Side-chain swaps in a nanobody against a STAS domain protein

The target is a STAS domain-containing protein from Ignavibacteriota: MRAVIENFEKLLVNDIVIEVVNLTRATHNEADQLKKNLDASIENNEKKIIVDLSHCEFIDPTFLGVLVLALKSIAKIGGDIRLVKPDQTLKDLTGKNGTLNVFNIYESVNEAVKSFEIKGDQNYYLGNGAPLLI

The starting nanobody, numbered sequentially rather than by an antibody scheme: EVQLVESGGGVVQPGGSLRLSCAASGFTFDDDVEAWYRQAAGIERELIASIILGDLPIYVDSVKGRFTISRDNSENTMYLQMNSLRAEDTGLYYCARHDLDDISGEYWGQGTLVTVSS

Predicted structure:
Amino acid sequence: MRAVIENFEKLLVNDIVIEVVNLTRATHNEADQLKKNLDASIENNEKKIIVDLSHCEFIDPTFLGVLVLALKSIAKIGGDIRLVKPDQTLKDLTGKNGTLNVFNIYESVNEAVKSFEIKGDQNYYLGNGAPLLI
Amino acid sequence: EVQLVESGGGVVQPGGSLRLSCAASGFTFDDDVEAWYRQAAGIERELIASIILGDLPIYVDSVKGRFTISRDNSENTMYLQMNSLRAEDTGLYYCARHDLDDISGEYWGQGTLVTVSS
């Protein structure tokens, strides 16, 4: 049994990369590793990335900056980064006027995965991280 | 060397306005995060507003709709326009820069005092 949980875990569901952030406090101390992970995925032409922030109770501006930089980069290859919302203590980041409103944000990994899957209707995503069309 | 110098603090009545400036030298604003922090008496320094990559502004709920962060690249200066000031806005205001290409690079100004009182 594993005694130590890695700060970041990478999961794959079909062609969707899920970057799990196992940090209660996501700060500049960990931002470099997040940047390396997301840059590597984008360089490998991974166009569907989910960053799971659900464990985070604090996120500093540097960590947020890495997320936004990656969103701009993935848009250039026609992809998107979608988020699982952080802990309720950070609800002010996820509302209509919240800091993270440039992202498509979901309640759970399962909902975020489903958002990348088009079923029956012409729900599609523009190549620059475009909004969900329903 | 990298320097951040705040100015524009002062004494103002409730409901008034101030514009803080953060002049940068030793670097040019580019792929980084600039932020304003506030430290009130007896409270830890807290983020109040940030601008990410010169483009995306961030505000905490207590200042949304009242404060506006902006950046003027031609003057290498970041601003915080503070309107509808309240007594709880009193404190030392610091600007900071977080370098996204060199994560060890964190720079702070010395602070400018804002006092909101009648």
């Amino acid at each position: 049994m594993r005694a130590v949980i890695e700060n970041f875990e990478k999961l794959l569901v079909n062609d969707i990369v899920i970057e799990v952030v196992n940090l209660t406090r996501a700060t500049h101390n960990e931002a470099d590793q997040l940047k390396k992970n997301l840059d590597a995925s984008i360089e490998n032409n991974e166009k569907k990335i989910i960053v799971d922030l659900s464990h985070c109770e604090f996120i500093d501006p540097t960590f947020l900056g890495v997320l936004v930089l990656a969103l701009k980069s993935i848009a250039k290859i026609g992809g998107d980064i979608r988020l699982v919302k952080p802990d309720q203590t950070l609800k002010d980041l996820t509302g209509k006027n919240g800091t993270l409103n440039v992202f498509n944000i979901y309640e759970s990994v399962n909902e975020a995965v489903k958002s990348f899957e088009i079923k029956g209707d012409q729900n599609y995503y523009l190549g620059n991280g475009a909004p969900l069309l329903i | 060397e990298v320097q951040l110098v705040e100015s524009g603090g002062g004494v103002v009545q409730p409901g008034g306005s101030l514009r803080l400036s953060c002049a940068a030298s030793g670097f040019t604003f580019d792929d980084d995060v600039e932020a304003w922090y506030r430290q009130a008496a007896g409270i830890e320094r807290e983020l109040i507003a940030s601008i990410i990559l010169g483009d995306l502004p961030i505000y905490v709920d207590s200042v949304k709709g009242r404060f506006t962060i902006s950046r003027d690249n031609s003057e290498n200066t970041m601003y915080l326009q503070m309107n509808s000031l309240r007594a709880e806005d009193t404190g030392l205001y610091y600007c900071a820069r977080h370098d996204l290409d060199d994560i060890s690079g964190e720079y702070w100004g010395q602070g400018t005092l804002v006092t909101v009182s009648s």

All structures and binding effects here are predicted by computation, and none is an experimental finding.

1. After the binder swaps valine 33 to lysine, leucine 53 to phenylalanine, aspartate 55 to lysine and tyrosine 59 to asparagine, the complex is predicted to be less stable. The mutant cannot be placed reliably, so only the old contacts offer clues. Binder Val33 rested on target Pro61, and Asp55 formed a salt bridge with target Lys72. Lysines may suit neither that nonpolar ring nor that positive charge. The starting design remains the incumbent, the best so far.

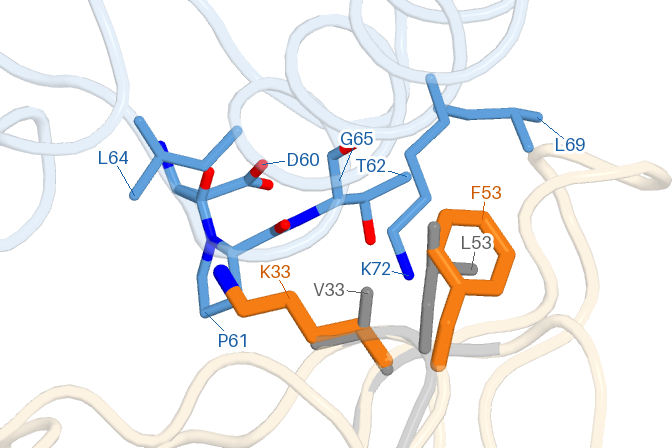
Leucine 53 to phenylalanine and valine 33 to lysine, overlaid on the earlier pose near target Pro61, Leu69 and Lys72, with old side chains gray, new ones orange and target residues blue. Here and below, any dashes link polar atoms that lie close in one sampled model; some don't hold up in repeat predictions, and the text doesn't count them.

2. The binder with isoleucine 52 to leucine and isoleucine 103 to tyrosine is expected to bind less avidly than the incumbent. Binder Ile52 lay against the target helix at Leu64, Gly65 and Val68, while Ile103 met target His28, Asp32 and Thr62. No trustworthy arrangement emerges, but altered branching or extra bulk could spoil either fit.

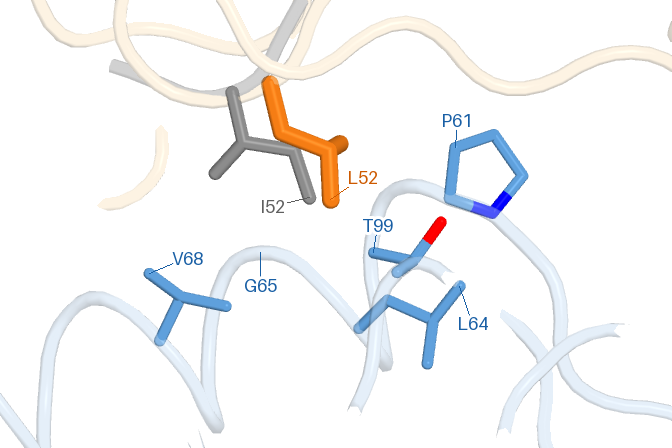
Isoleucine 52 to leucine, beside target Leu64, Gly65 and Val68.

3. Swapping leucine 53 to glutamate, histidine 98 to tyrosine and glutamate 106 to histidine is predicted to reduce affinity relative to the incumbent. Binder Leu53 touched target Val68, Leu69 and Lys72, whereas the other two only grazed the target. Burying a charge beside nonpolar residues may be costly, although the new geometry is uncertain.

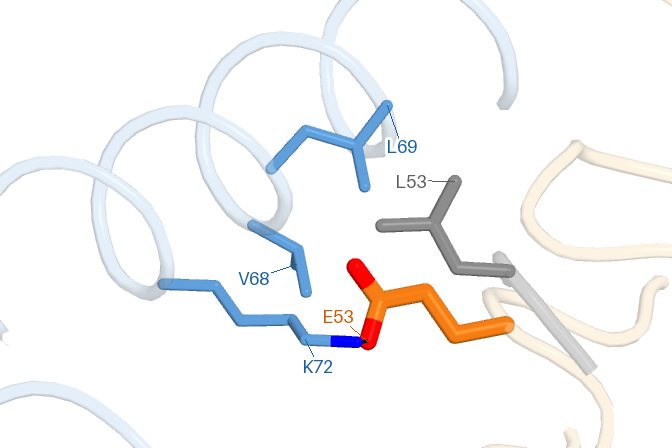
Leucine 53 to glutamate, beside target Val68, Leu69 and Lys72.

4. Compared with the incumbent, the binder carrying aspartate 55 to glutamate and isoleucine 103 to leucine shows a predicted gain in affinity. Binder Leu103 keeps target Asp32 and trades His28 and Thr62 for Ala31 and Lys35, perhaps because leucine's shape follows that helix better. Binder Asp31 also reaches target Leu69. Both the salt bridge from position 55 and binder Leu53's contact with target Lys72 disappear, so they seem dispensable. Both swaps carry forward.

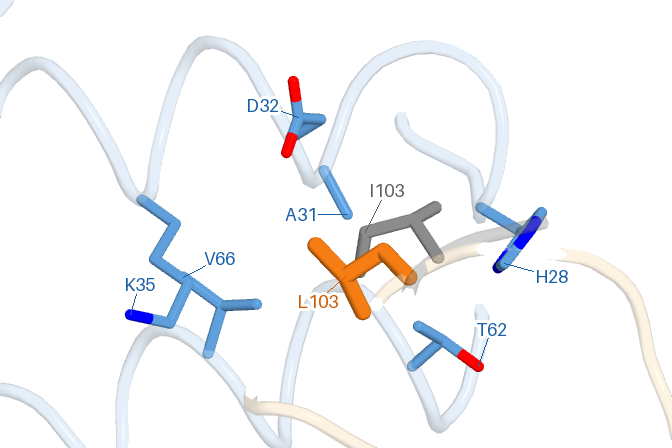
Isoleucine 103 to leucine, among target His28, Ala31, Asp32, Lys35 and Thr62.

5. In this binder, swapping aspartate 31 to asparagine and leucine 53 to glycine sharply reduces predicted binding. The old residues leaned on target Leu69 and Val68, respectively. With no dependable model of the mutant complex, the contacts cannot explain the drop or assign it to either swap.

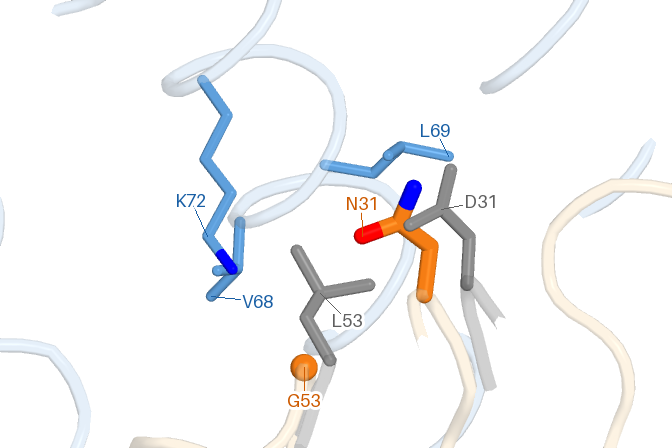
Aspartate 31 to asparagine and leucine 53 to glycine, near target Val68, Leu69 and Lys72.

6. The mutant with isoleucine 52 to asparagine, leucine 53 to aspartate, leucine 56 to isoleucine and glycine 105 to leucine is modelled as a much weaker binder than the incumbent. Binder residues 52, 53 and 56, in the CDR2 loop, all contacted target Val68. Making two of them polar plausibly disrupts this hydrophobic cluster, though the mutant's placement is unresolved.

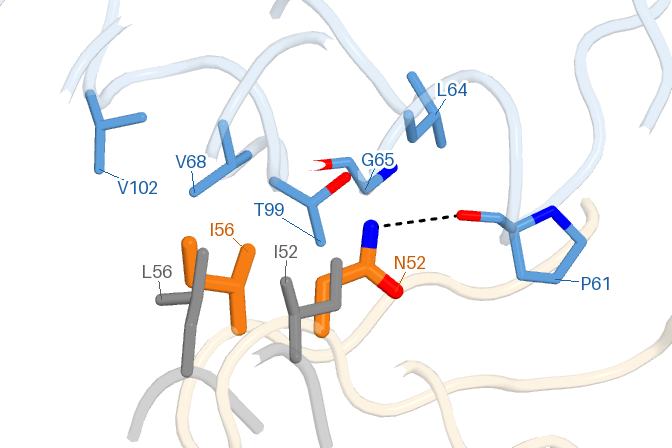
Leucine 56 to isoleucine and isoleucine 52 to asparagine, near target Leu64, Val68 and Val102.

7. Following valine 33 to tyrosine, isoleucine 58 to glutamine and histidine 98 to glutamine, the complex is predicted to be less stable than the incumbent's. Binder Tyr33 still meets target Pro61. Gln58 replaces nonpolar contact with a hydrogen bond to target Thr99, while Gln98 loses histidine's hydrogen bond to target Thr62. Polar groups must shed water to pair up, so the new bond may not repay these losses.

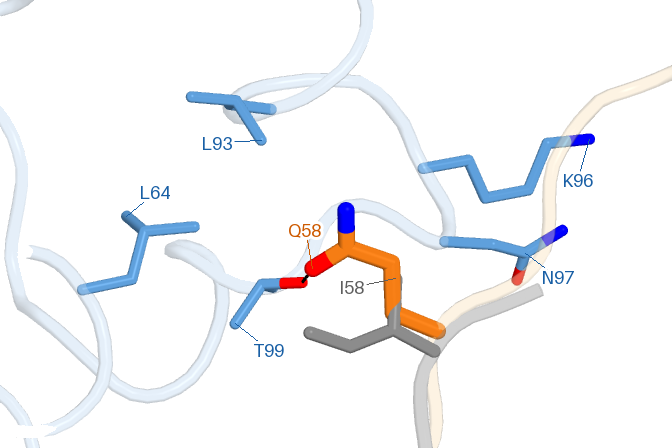
Isoleucine 58 to glutamine, near target Leu64, Asn97 and Thr99.

8. The binder with leucine 100 to valine, leucine 103 to isoleucine and serine 104 to asparagine is expected to bind far less avidly than the incumbent. In the binder's CDR3 loop, Leu100 covered target Gly65 and Leu69, and Leu103 lay along target Ala31, Asp32 and Lys35. Side chains that branch nearer the backbone may fall short of these surfaces, but no reliable structure confirms this.

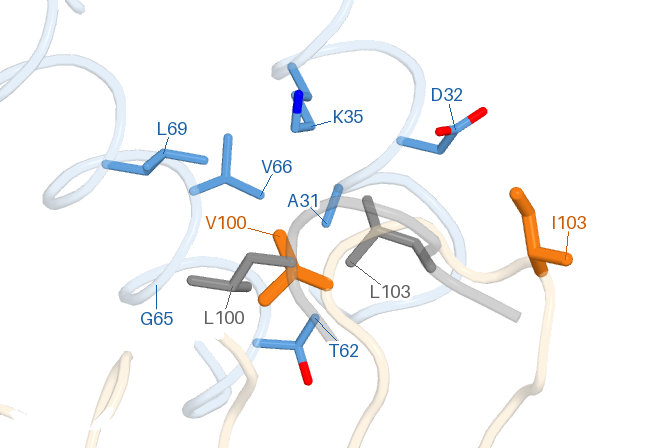
Leucine 100 to valine and leucine 103 to isoleucine, near target Asp32, Lys35, Gly65 and Leu69.

9. Swapping leucine 100 to tyrosine and serine 104 to glycine is predicted to reduce affinity greatly relative to the incumbent. Binder Ser104 had no lasting target contact, which directs suspicion toward position 100. Target Gly65 lacks a side chain, leaving room that may fit leucine but not tyrosine. The new glycine could also loosen the loop, and the binding geometry remains unclear.

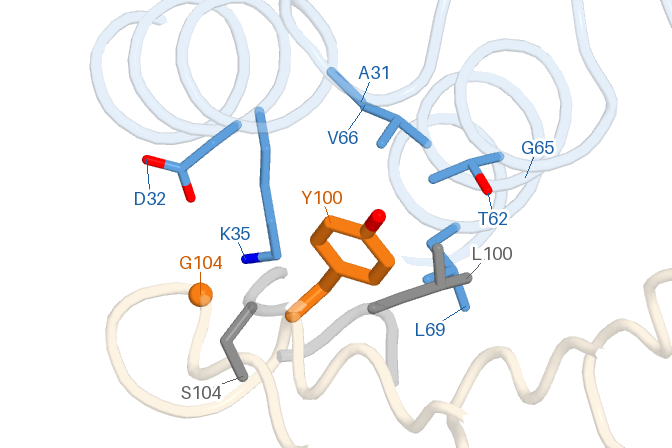
Leucine 100 to tyrosine and serine 104 to glycine, near target Gly65, Val66 and Leu69.

10. Compared with the incumbent, the binder carrying aspartate 31 to leucine, isoleucine 52 to serine and histidine 98 to arginine shows a large computed loss of affinity. No convincing bound structure emerges. Serine probably cannot cover target Leu64, Gly65 and Val68 as binder Ile52 did, and arginine may be too long to preserve the hydrogen bond to target Thr62.

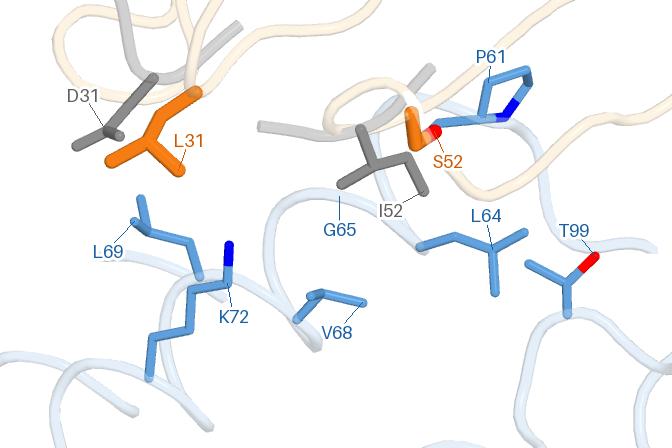
Isoleucine 52 to serine and aspartate 31 to leucine, near target Leu64, Val68 and Leu69.

11. In this binder, swapping aspartate 31 to asparagine, histidine 98 to glutamine and aspartate 101 to proline boosts predicted binding. Binder Asn31 keeps target Leu69 and adds a hydrogen bond to Lys72, while Gln98 settles against target Thr62. Where aspartate made only glancing contact, binder Pro101 rests on target Leu69 and forms a backbone hydrogen bond to Lys35. Binder Ile58 and Leu103 gain target Pro61 and Val66, respectively. Proline may stiffen the loop helpfully, but its effect is not isolated. All three swaps carry forward.

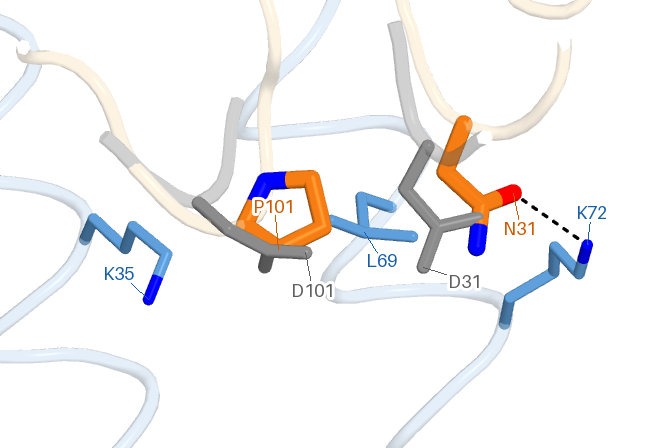
Aspartate 31 to asparagine and aspartate 101 to proline, near target Lys35, Leu69 and Lys72.

12. The mutant with leucine 56 to isoleucine, proline 57 to asparagine and isoleucine 58 to serine is predicted to be a far weaker binder than the incumbent. Binder Ile56 keeps the same partners, but Asn57 loses the backbone hydrogen bond to target Thr99, and Ser58 leaves target Pro61 and only brushes Thr99. Contacts with target Gly65 and Leu69 also thin out. These losses apparently outweigh gains that include a salt bridge from binder Glu55 to target Lys72.

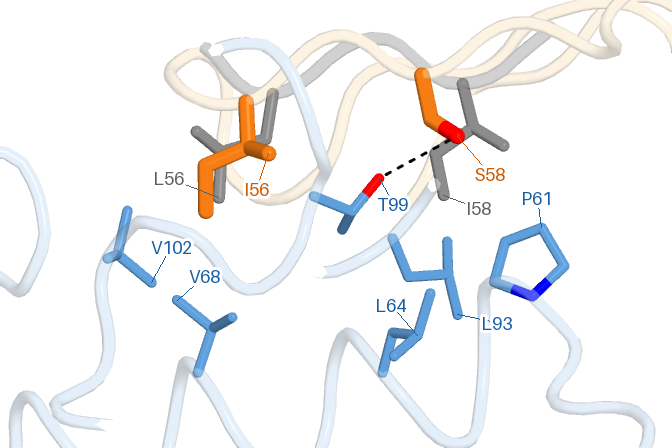
Leucine 56 to isoleucine and isoleucine 58 to serine, near target Pro61, Thr99 and Val102.

13. Following asparagine 31 to aspartate, leucine 56 to isoleucine, proline 101 to serine and leucine 103 to proline, the modelled complex is less stable than the incumbent's. Binder Asp31 gains a salt bridge to target Lys72, but Ile56 loses target Val102, Ser101 merely skims target Lys35, and Pro103 retains only target Asp32. Again, a charge pair seems poor compensation for lost packing.

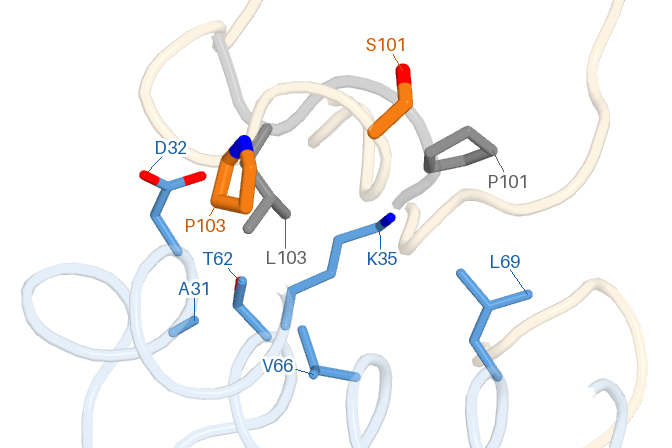
Leucine 103 to proline and proline 101 to serine, near target Asp32, Lys35 and Leu69.

14. The binder with leucine 53 to glycine, proline 57 to isoleucine, glycine 105 to leucine and glutamate 106 to tyrosine is expected to bind more avidly than the incumbent. Binder Gly53 forms a backbone hydrogen bond to target Lys72, and Glu55 now lies against target Val68 and Lys72, suggesting that the loop resettles. Binder Ile52 trades target Gly65 and Val68 for Pro61, which Ile58 releases. Binder Ile57 loses the backbone bond to target Thr99, and Leu105 and Tyr106 make no persistent contact. Asn31 and Gly53 together fared badly in mutant 5, so their value evidently depends on the surrounding sequence. All four swaps carry forward.

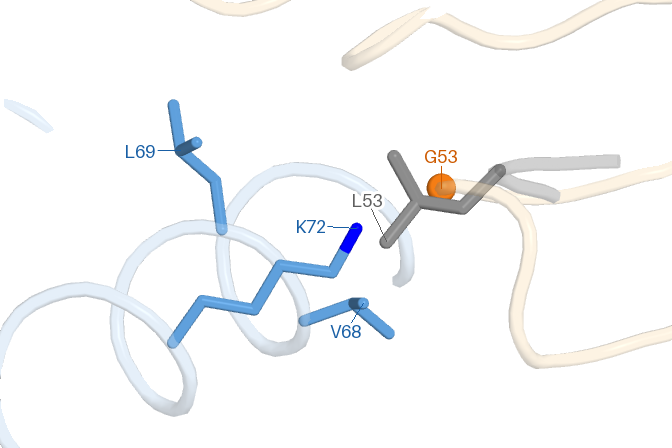
Leucine 53 to glycine, beside target Val68, Leu69 and Lys72.

15. Swapping asparagine 31 to tyrosine, glutamate 55 to tryptophan, leucine 56 to methionine and glutamine 98 to threonine is predicted to reduce affinity steeply relative to the incumbent. Target Lys72 loses its hydrogen bonds from binder positions 31 and 53. Binder Trp55 finds no steady partner, Met56 loses target Val102, and Thr98 scarcely reaches target Thr62. Any of these losses could contribute.

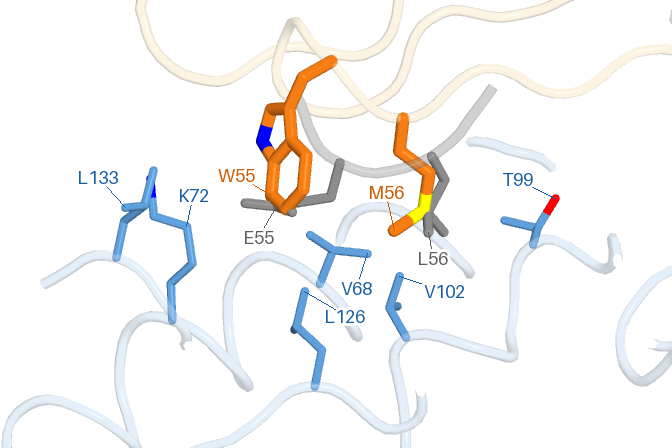
Leucine 56 to methionine and glutamate 55 to tryptophan, near target Val68, Lys72 and Val102.

Mutant 14 is the best design overall, combining its swaps with those of mutants 4 and 11. It is predicted to bind far better than the starting nanobody, with moderate confidence in the modelled interface.

Its sequence: EVQLVESGGGVVQPGGSLRLSCAASGFTFDNDVEAWYRQAAGIERELIASIIGGELIIYVDSVKGRFTISRDNSENTMYLQMNSLRAEDTGLYYCARQDLPDLSLYYWGQGTLVTVSS

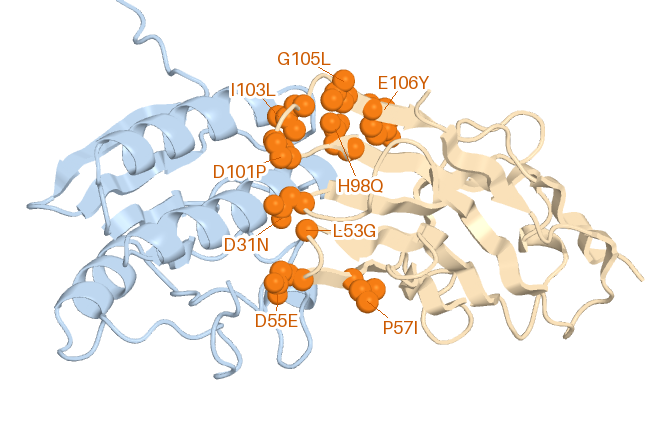
The final complex, with the target pale blue, the binder pale orange and side chains that differ from the start as orange spheres.

For this target, the predictions favor nonpolar coverage of the helix running from Pro61 to Lys72 and its neighbors. Binder Val33, Leu47 and Ile52, joined by Ser50, surround target Pro61. Binder Leu56 spans target Val68, Thr99 and Val102, with Ile58 also on Thr99. Leucine is favored at binder position 100, over target Gly65 and Leu69, and at 103, against target Ala31, Asp32, Lys35 and Val66.

Around that core, they favor neutral hydrogen bonding, from binder Asn31 and the Gly53 backbone to target Lys72, and from the Pro101 backbone to target Lys35. Binder Glu55 and Gln98 add packing against target Val68 and Thr62, respectively.

They disfavor polar residues at binder positions 52 and 58, replacing the leucines at 56, 100 and 103, and gaining a salt bridge at the expense of packing. Every mutant combines several swaps, so each of these preferences remains an inference.